Side-chain swaps in a minibinder for a Campylobacter CZB domain-containing protein

Target, a CZB domain-containing protein from Campylobacter: MRSLATQNKTMSDTHELSNTINYNFQKALSTIFISLIKLDHLLFKVKGYKAIFDENLGEKFADHHSCRLGKWYETGRGKELFSKYQNYAKLEPVHKDVHENIANAHKIMVKHGKTNGCLDKIYKQLNVAESASESVIDILNTLLNERIKELKVKFNKI

Starting minibinder: MSLSEILAYFIIYIDVNVDVKVQEVDDSDLDDDEKQKEKKKLRKNHREPILKAFKYLDELENQ

Folding the sequences together gives this model.
């Protein structure tokens, strides 16, 4: 029979391994969810630039509620995992600004074309969208970092 | 490959690279104030090339 000290070390090692596995699993899931949402955001923005560049008059742009990020935020995994953090509420207004400024830039192109002296107005809207987009990504990174800090405490990693 | 496809790949490239660099700043030993300054600089620097590329490729398309 193993000594009591050996049994206590084996049980402690098993508990530490379980915490490490759970921490790494939850961290990986949270990172994947944030990464997928960043990708959805980027693809929306690229869709806008291409539609304007190609003069696609018929392209449609979802509002910030009905896109994948909007659904993630209002009813999805974003709300479930990240809504407890104070910075969560900051995401909606900058996300809305991206959608509105992309849609407005496209609308200017549809009404006036790229050649009727409206290019500066289109570029101004795109510049505002880029500034808002930078804030969207920064807030998503902040939310992920807040969750990782919480997971470290939960699984005794700090 | 069309000029709008080139623009799309350029935007993707710039945005992904800037986000990687921003995350490296967050992982660095800089204090919080210096981290914010560096991230703001990185974001400003990526915005300008995207709009310049749009303008340049649009000029090429219309020649």
């Amino acid at each position: 029979m193993r000594s009591l000290a050996t049994q206590n070390k084996t049980m402690s090692d098993t508990h530490e391994l379980s915490n490490t596995i759970n921490y790494n699993f939850q961290k990986a899931l949270s990172t994947i969810f944030i990464s997928l949402i960043k990708l959805d955001h980027l693809l929306f923005k690229v869709k806008g630039y291409k539609a304007i560049f190609d003069e696609n008059l018929g392209e449609k742009f979802a509002d910030h509620h009905s896109c994948r990020l909007g659904k993630w935020y209002e009813t999805g995994r974003g709300k479930e995992l990240f809504s407890k953090y104070q910075n969560y509420a900051k995401l909606e207004p900058v996300h809305k600004d991206v959608h509105e400024n992309i849609a407005n830039a496209h609308k200017i192109m549809v009404k006036h074309g790229k050649t009727n002296g409206c290019l500066d107005k289109i570029y101004k809207q795109l510049n505002v969208a880029e500034s808002a987009s930078e804030s969207v990504i920064d807030i998503l990174n902040t939310l992920l970092n807040e969750r990782i800090k919480e997971l470290k405490v939960k699984f005794n990693k700090i | 490959m069309s000029l709008s496809e080139i623009l799309a790949y350029f935007i993707i490239y710039i945005d992904v690279n800037v986000d990687v660099k921003v995350q490296e700043v967050d992982d660095s030993d800089l204090d919080d104030d210096e981290k914010q300054k560096e991230k703001k600089k990185l974001r400003k620097n990526h915005r300008e090339p995207i709009l310049k590329a749009f303008k340049y490729l649009d000029e090429l398309e219309n020649q």

All structures and binding effects described here are computed predictions, not measurements.

1. Once S4F+L57Y is introduced into the starting binder, our first working design, the predicted interaction weakens. On helix 1, F4 spreads across target V46, Y49, K50 and F53 but gives up serine's hydrogen bond to target D54. On helix 2, Y57 only grazes F53, where leucine sat snugly. Those losses may outweigh the added surface, and neither swap is kept.

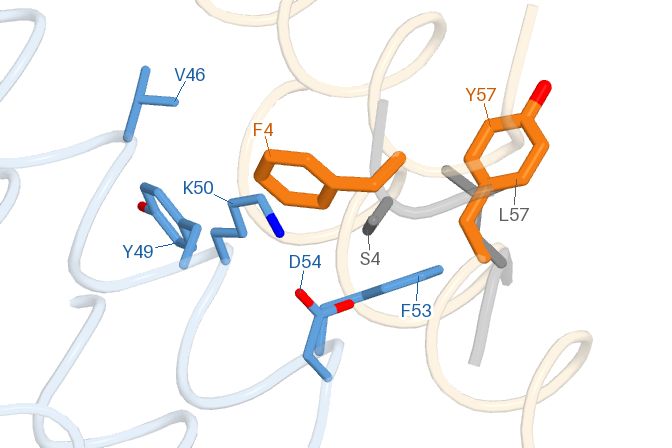
S4F+L57Y near target Y49, F53 and D54, with old side chains gray, new ones orange and target residues blue. Dashes in these pictures mark polar contacts in a single prediction; the discussion ignores those that don't recur across predictions.

2. Predicted binding after I12F+Q23L+E61N is about the same. F12 reaches beyond target L42 to L43 and V46, while L23 and N61 firm up glancing contacts with target N141 and F53, respectively. The extra contact brings no net benefit, so the working design stands.

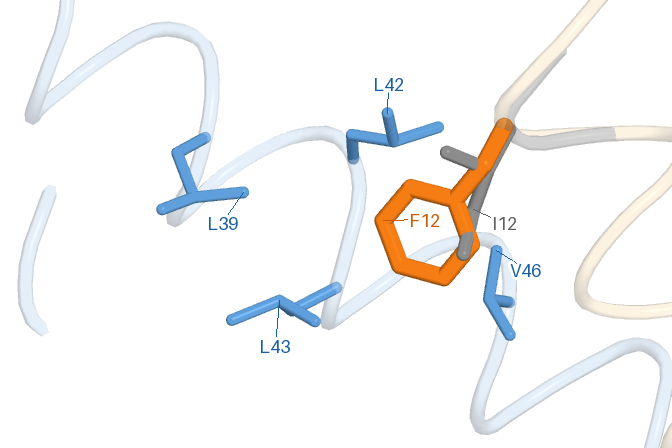
I12F beside target L42, L43 and V46.

3. Checked in silico, V16I+R43I looks like a downgrade. Isoleucine at 43 lies against target E134, I137 and D138 but cannot reproduce arginine's salt bridge to D138, a likely cost on this acidic patch. I16 also loses valine's faint touch on target L42.

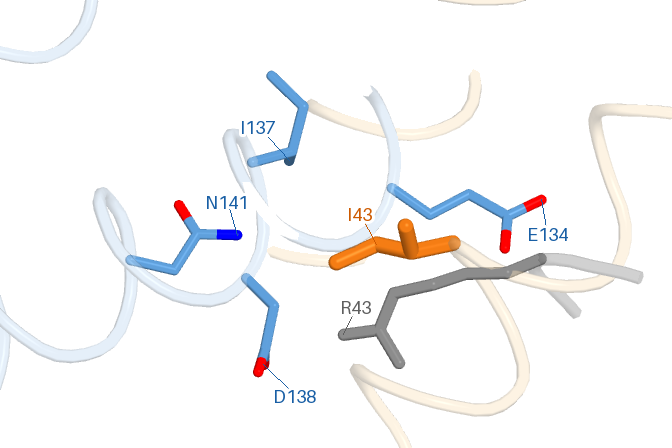
R43I beside target E134, I137 and D138.

4. When L3I+S4V+V22I is introduced, the modelled complex is far weaker. I3 still meets target F53, while I22 loses a marginal contact with target N141. V4 rests against target D54 but has no hydroxyl to bond with it. As in variant 1, that missing bond is a plausible cause.

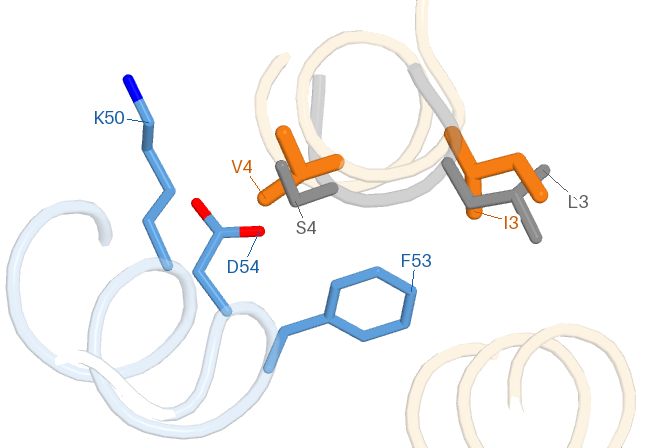
L3I+S4V near target K50, F53 and D54.

5. Swapped into the working design, L7Y+L57V+E61Q severely impairs predicted binding. Position 7 leaves target F53 for Y49, although V57 and Q61 both contact F53. The two original leucines may enclose that ring better than their replacements do.

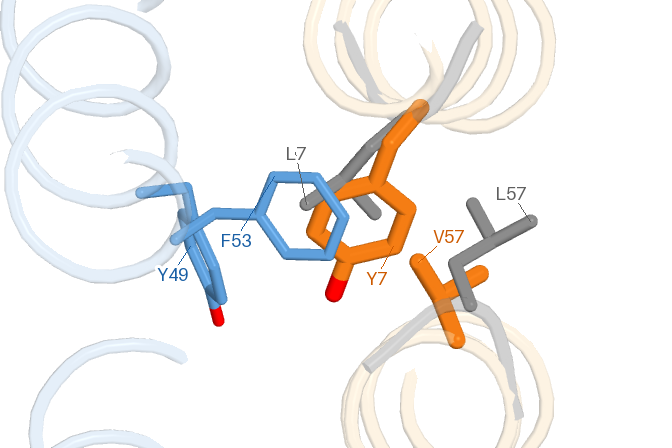
L7Y+L57V around target Y49 and F53.

6. Within the binding region, L7I+D26Y+F54M is predicted to disfavor binding. I7 keeps target F53 and Y26 settles against target N145. M54 holds target Y49 and Y123 but loses I52 and F53, suggesting that a flexible chain fills this hydrophobic site less well than a flat ring.

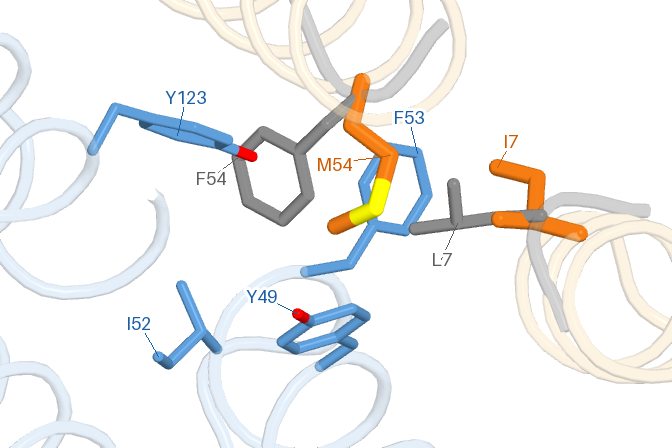
L7I+F54M among target Y49, I52, F53 and Y123.

7. Once I12Y+R43H+R47H is in place, the computed interaction weakens. Y12 stays on target L42, but the salt bridges from binder R43 to target D138 and from binder R47 to target E134 disappear, the latter becoming a hydrogen bond. Histidine, shorter and mostly neutral, probably suits these carboxylates less well.

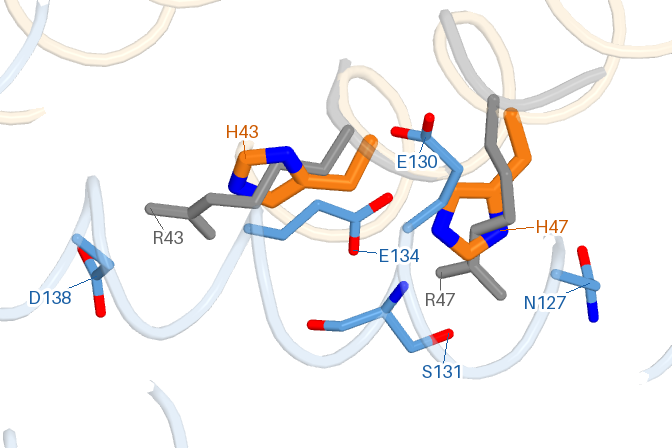
R43H+R47H facing target E130, E134 and D138.

8. Binding after L3M+D19F+I50V is expected to be weaker. M3 and V50 keep their respective target partners, F53 and Y49. F19 leans on target K38 and I137, but aspartate's salt bridge to K38 and hydrogen bond to target N141 are gone. Nonpolar contact seems a poor trade for them.

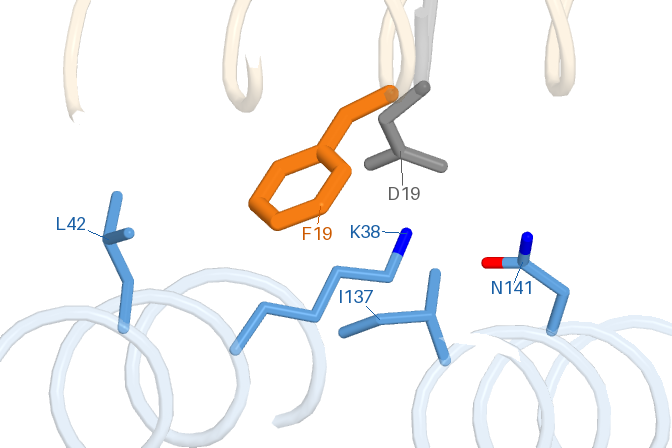
D19F near target K38, I137 and N141.

9. Tested computationally, E5M+D15E+D26P looks like a step down. E15 preserves the salt bridge to target K45 and remains near the like-charged target E130, while M5 stays peripheral. P26 loses only a faint touch on target N145. These contacts explain little, though proline could disturb helix 1.

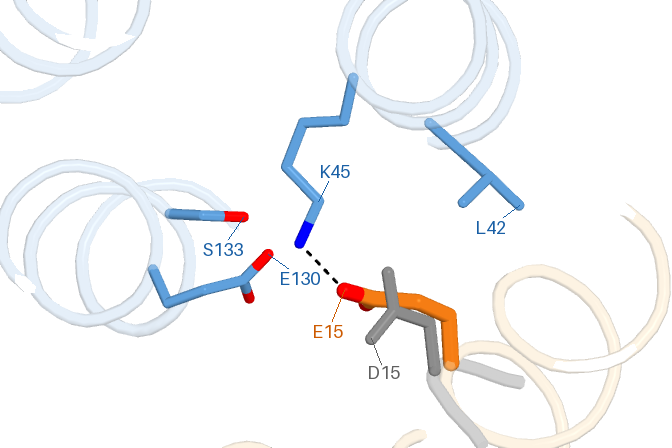
D15E beside target L42, K45 and E130.

10. When L3V+D19E+F54W is introduced, the predicted complex is much weaker. V3 retains target F53, and E19 keeps the bonds to target K38 and N141. W54 exchanges target Y123 for L119 and L126 and hydrogen-bonds to the backbone of target Y49. Nothing here clearly accounts for so large a drop, although tryptophan may be too bulky.

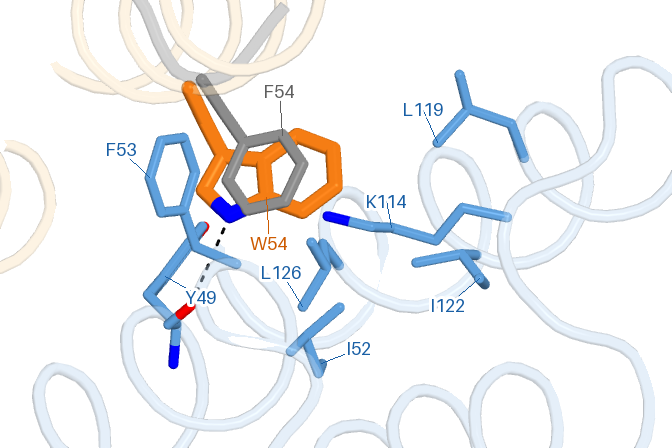
F54W among target Y49, F53, L119 and L126.

11. Applied to the working design, L7Q+D19N+F54R sharply impairs predicted binding. This variant cannot be placed reliably on the target, so its contacts are unknown. Putting polar and charged groups where L7 and F54 covered target F53 is probably costly, as is removing the charge that paired with target K38.

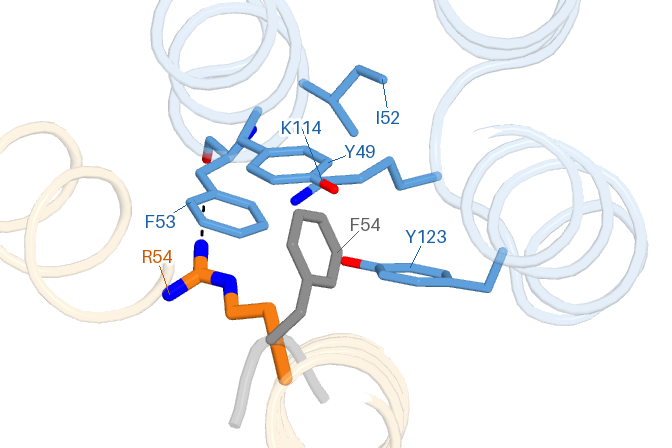
F54R with target Y49, F53 and Y123.

12. Within helix 2, H46K+E61K is predicted to favor binding. Both original residues only skimmed the target. K61 now lies along target F53 and hydrogen-bonds to its backbone, while K46 meets target E134. Long, positive side chains seem to suit these spots despite nearby target K45 and K114, though neither swap can be credited alone. Both enter the working design.

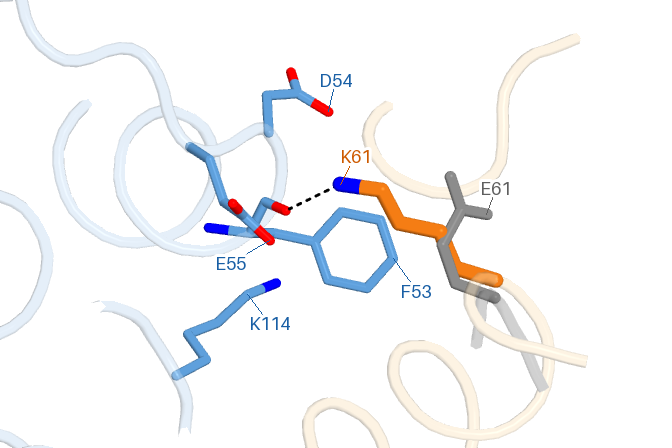
E61K near target F53, E55 and K114.

13. Once A8G+L51I is added to this new working design, the predicted interaction is essentially unchanged. G8 loosens alanine's contact with target K50, and I51 trades target N127 for Y123 while keeping Y49 and L126. The pair appears tolerated but is not carried forward.

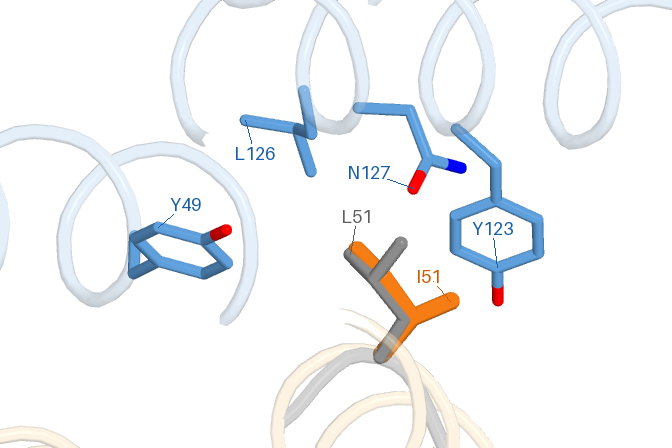
L51I beside target Y49, Y123, L126 and N127.

14. Computed binding after S4E+D26S+L57N is far weaker, with no trustworthy bound arrangement to inspect. E4 would put a negative charge beside target D54, serine's hydrogen-bond partner, and N57 would bring a polar amide to target F53 in place of leucine. Either seems a likelier cause than losing D26, which only brushed target N145.

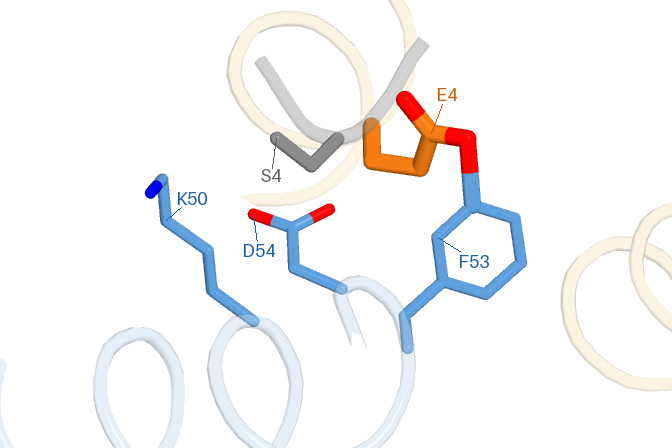
S4E with target K50, F53 and D54.

15. Checked in silico, R47D+F54Y comes out as a downgrade. D47 replaces a salt bridge to target E134 with a negative charge close to both E130 and E134, so repulsion is likely. Y54 loses target I52 and picks up Y123, but its effect cannot be separated from the charge reversal.

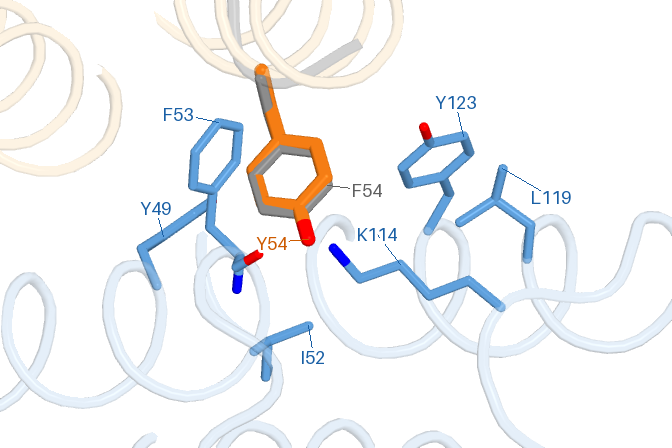
F54Y among target Y49, I52, F53 and Y123.

16. When I11M+Q23E is introduced, the modelled complex is weaker. M11 adds target K45 to isoleucine's partners V46 and Y49, and E23 gains a salt bridge to target K38. Binder K46 does slip off target E134, but otherwise the contacts leave the decline unexplained.

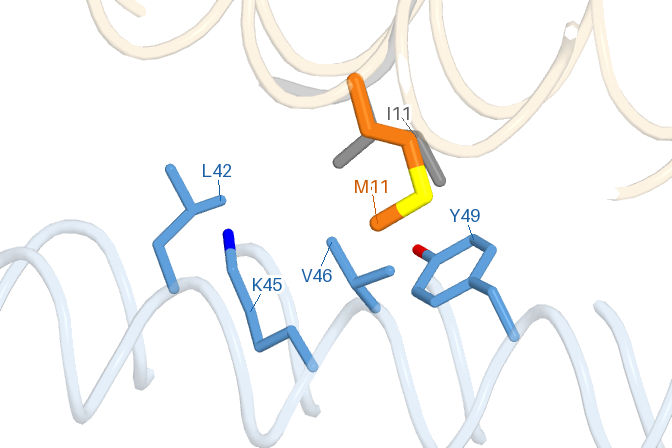
I11M beside target K45, V46 and Y49.

17. Swapped into the working design, I14L+L51I+D58Y boosts predicted binding. Y58 gives up aspartate's salt bridge to target K114 and nestles against target F53, E55, T115 and N116, hydrogen-bonding to E55 and the N116 backbone. L14 makes no lasting contact, and I51 shifts from target Y49, L126 and N127 to Y123. Tyrosine's mix of ring and hydroxyl is an appealing explanation, but no variant isolates it. All three swaps are kept.

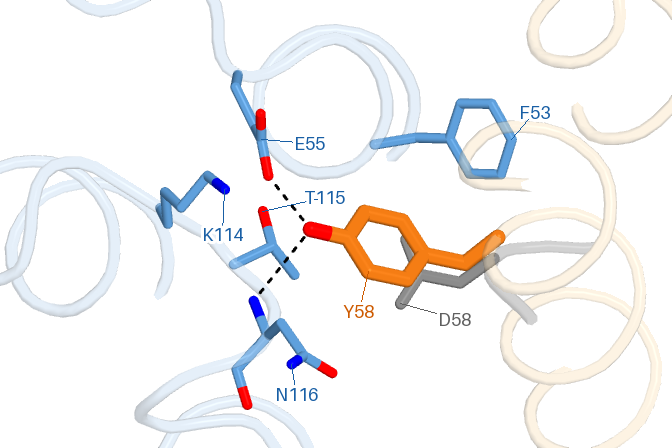
D58Y near target F53, E55, K114, T115 and N116.

The best design overall carries I14L+H46K+L51I+D58Y+E61K and is predicted to bind far better than the start: MSLSEILAYFIIYLDVNVDVKVQEVDDSDLDDDEKQKEKKKLRKNKREPIIKAFKYLYELKNQ

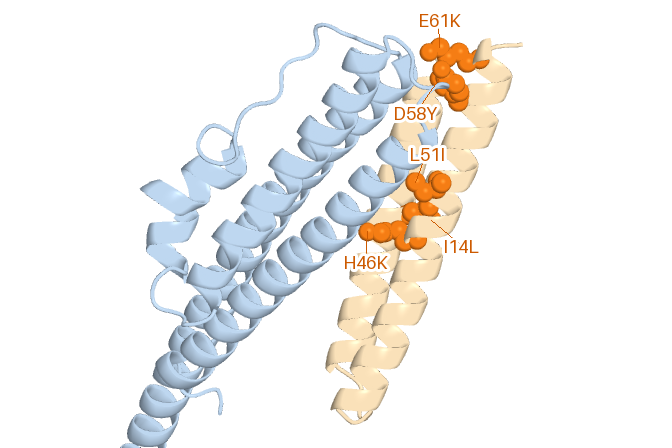
The final complex, with the target pale blue, the binder pale orange and the changed side chains as orange spheres.

The predictions favor a binder that covers target V46, Y49, I52, F53 and Y123 with well-fitted hydrophobic side chains: leucines at 3, 7 and 57, isoleucines at 11 and 50, and phenylalanine at 54. Around that patch, they favor a small hydrogen-bond donor, S4, facing target D54, while the best design adds Y58 and K61, which each combine packing with hydrogen bonding.

Elsewhere, the predictions favor complementary charge. Binder D15 and D19 pair with target K45 and K38, and binder R43, K46 and R47 face target E130, E134 and D138.

Because the swaps come in groups, the warnings are inferences: avoid replacing S4 or F54, putting polar residues at 7 or 57, or removing the charges at 19, 43 and 47. Extra contact alone does not reliably improve predicted binding to this target.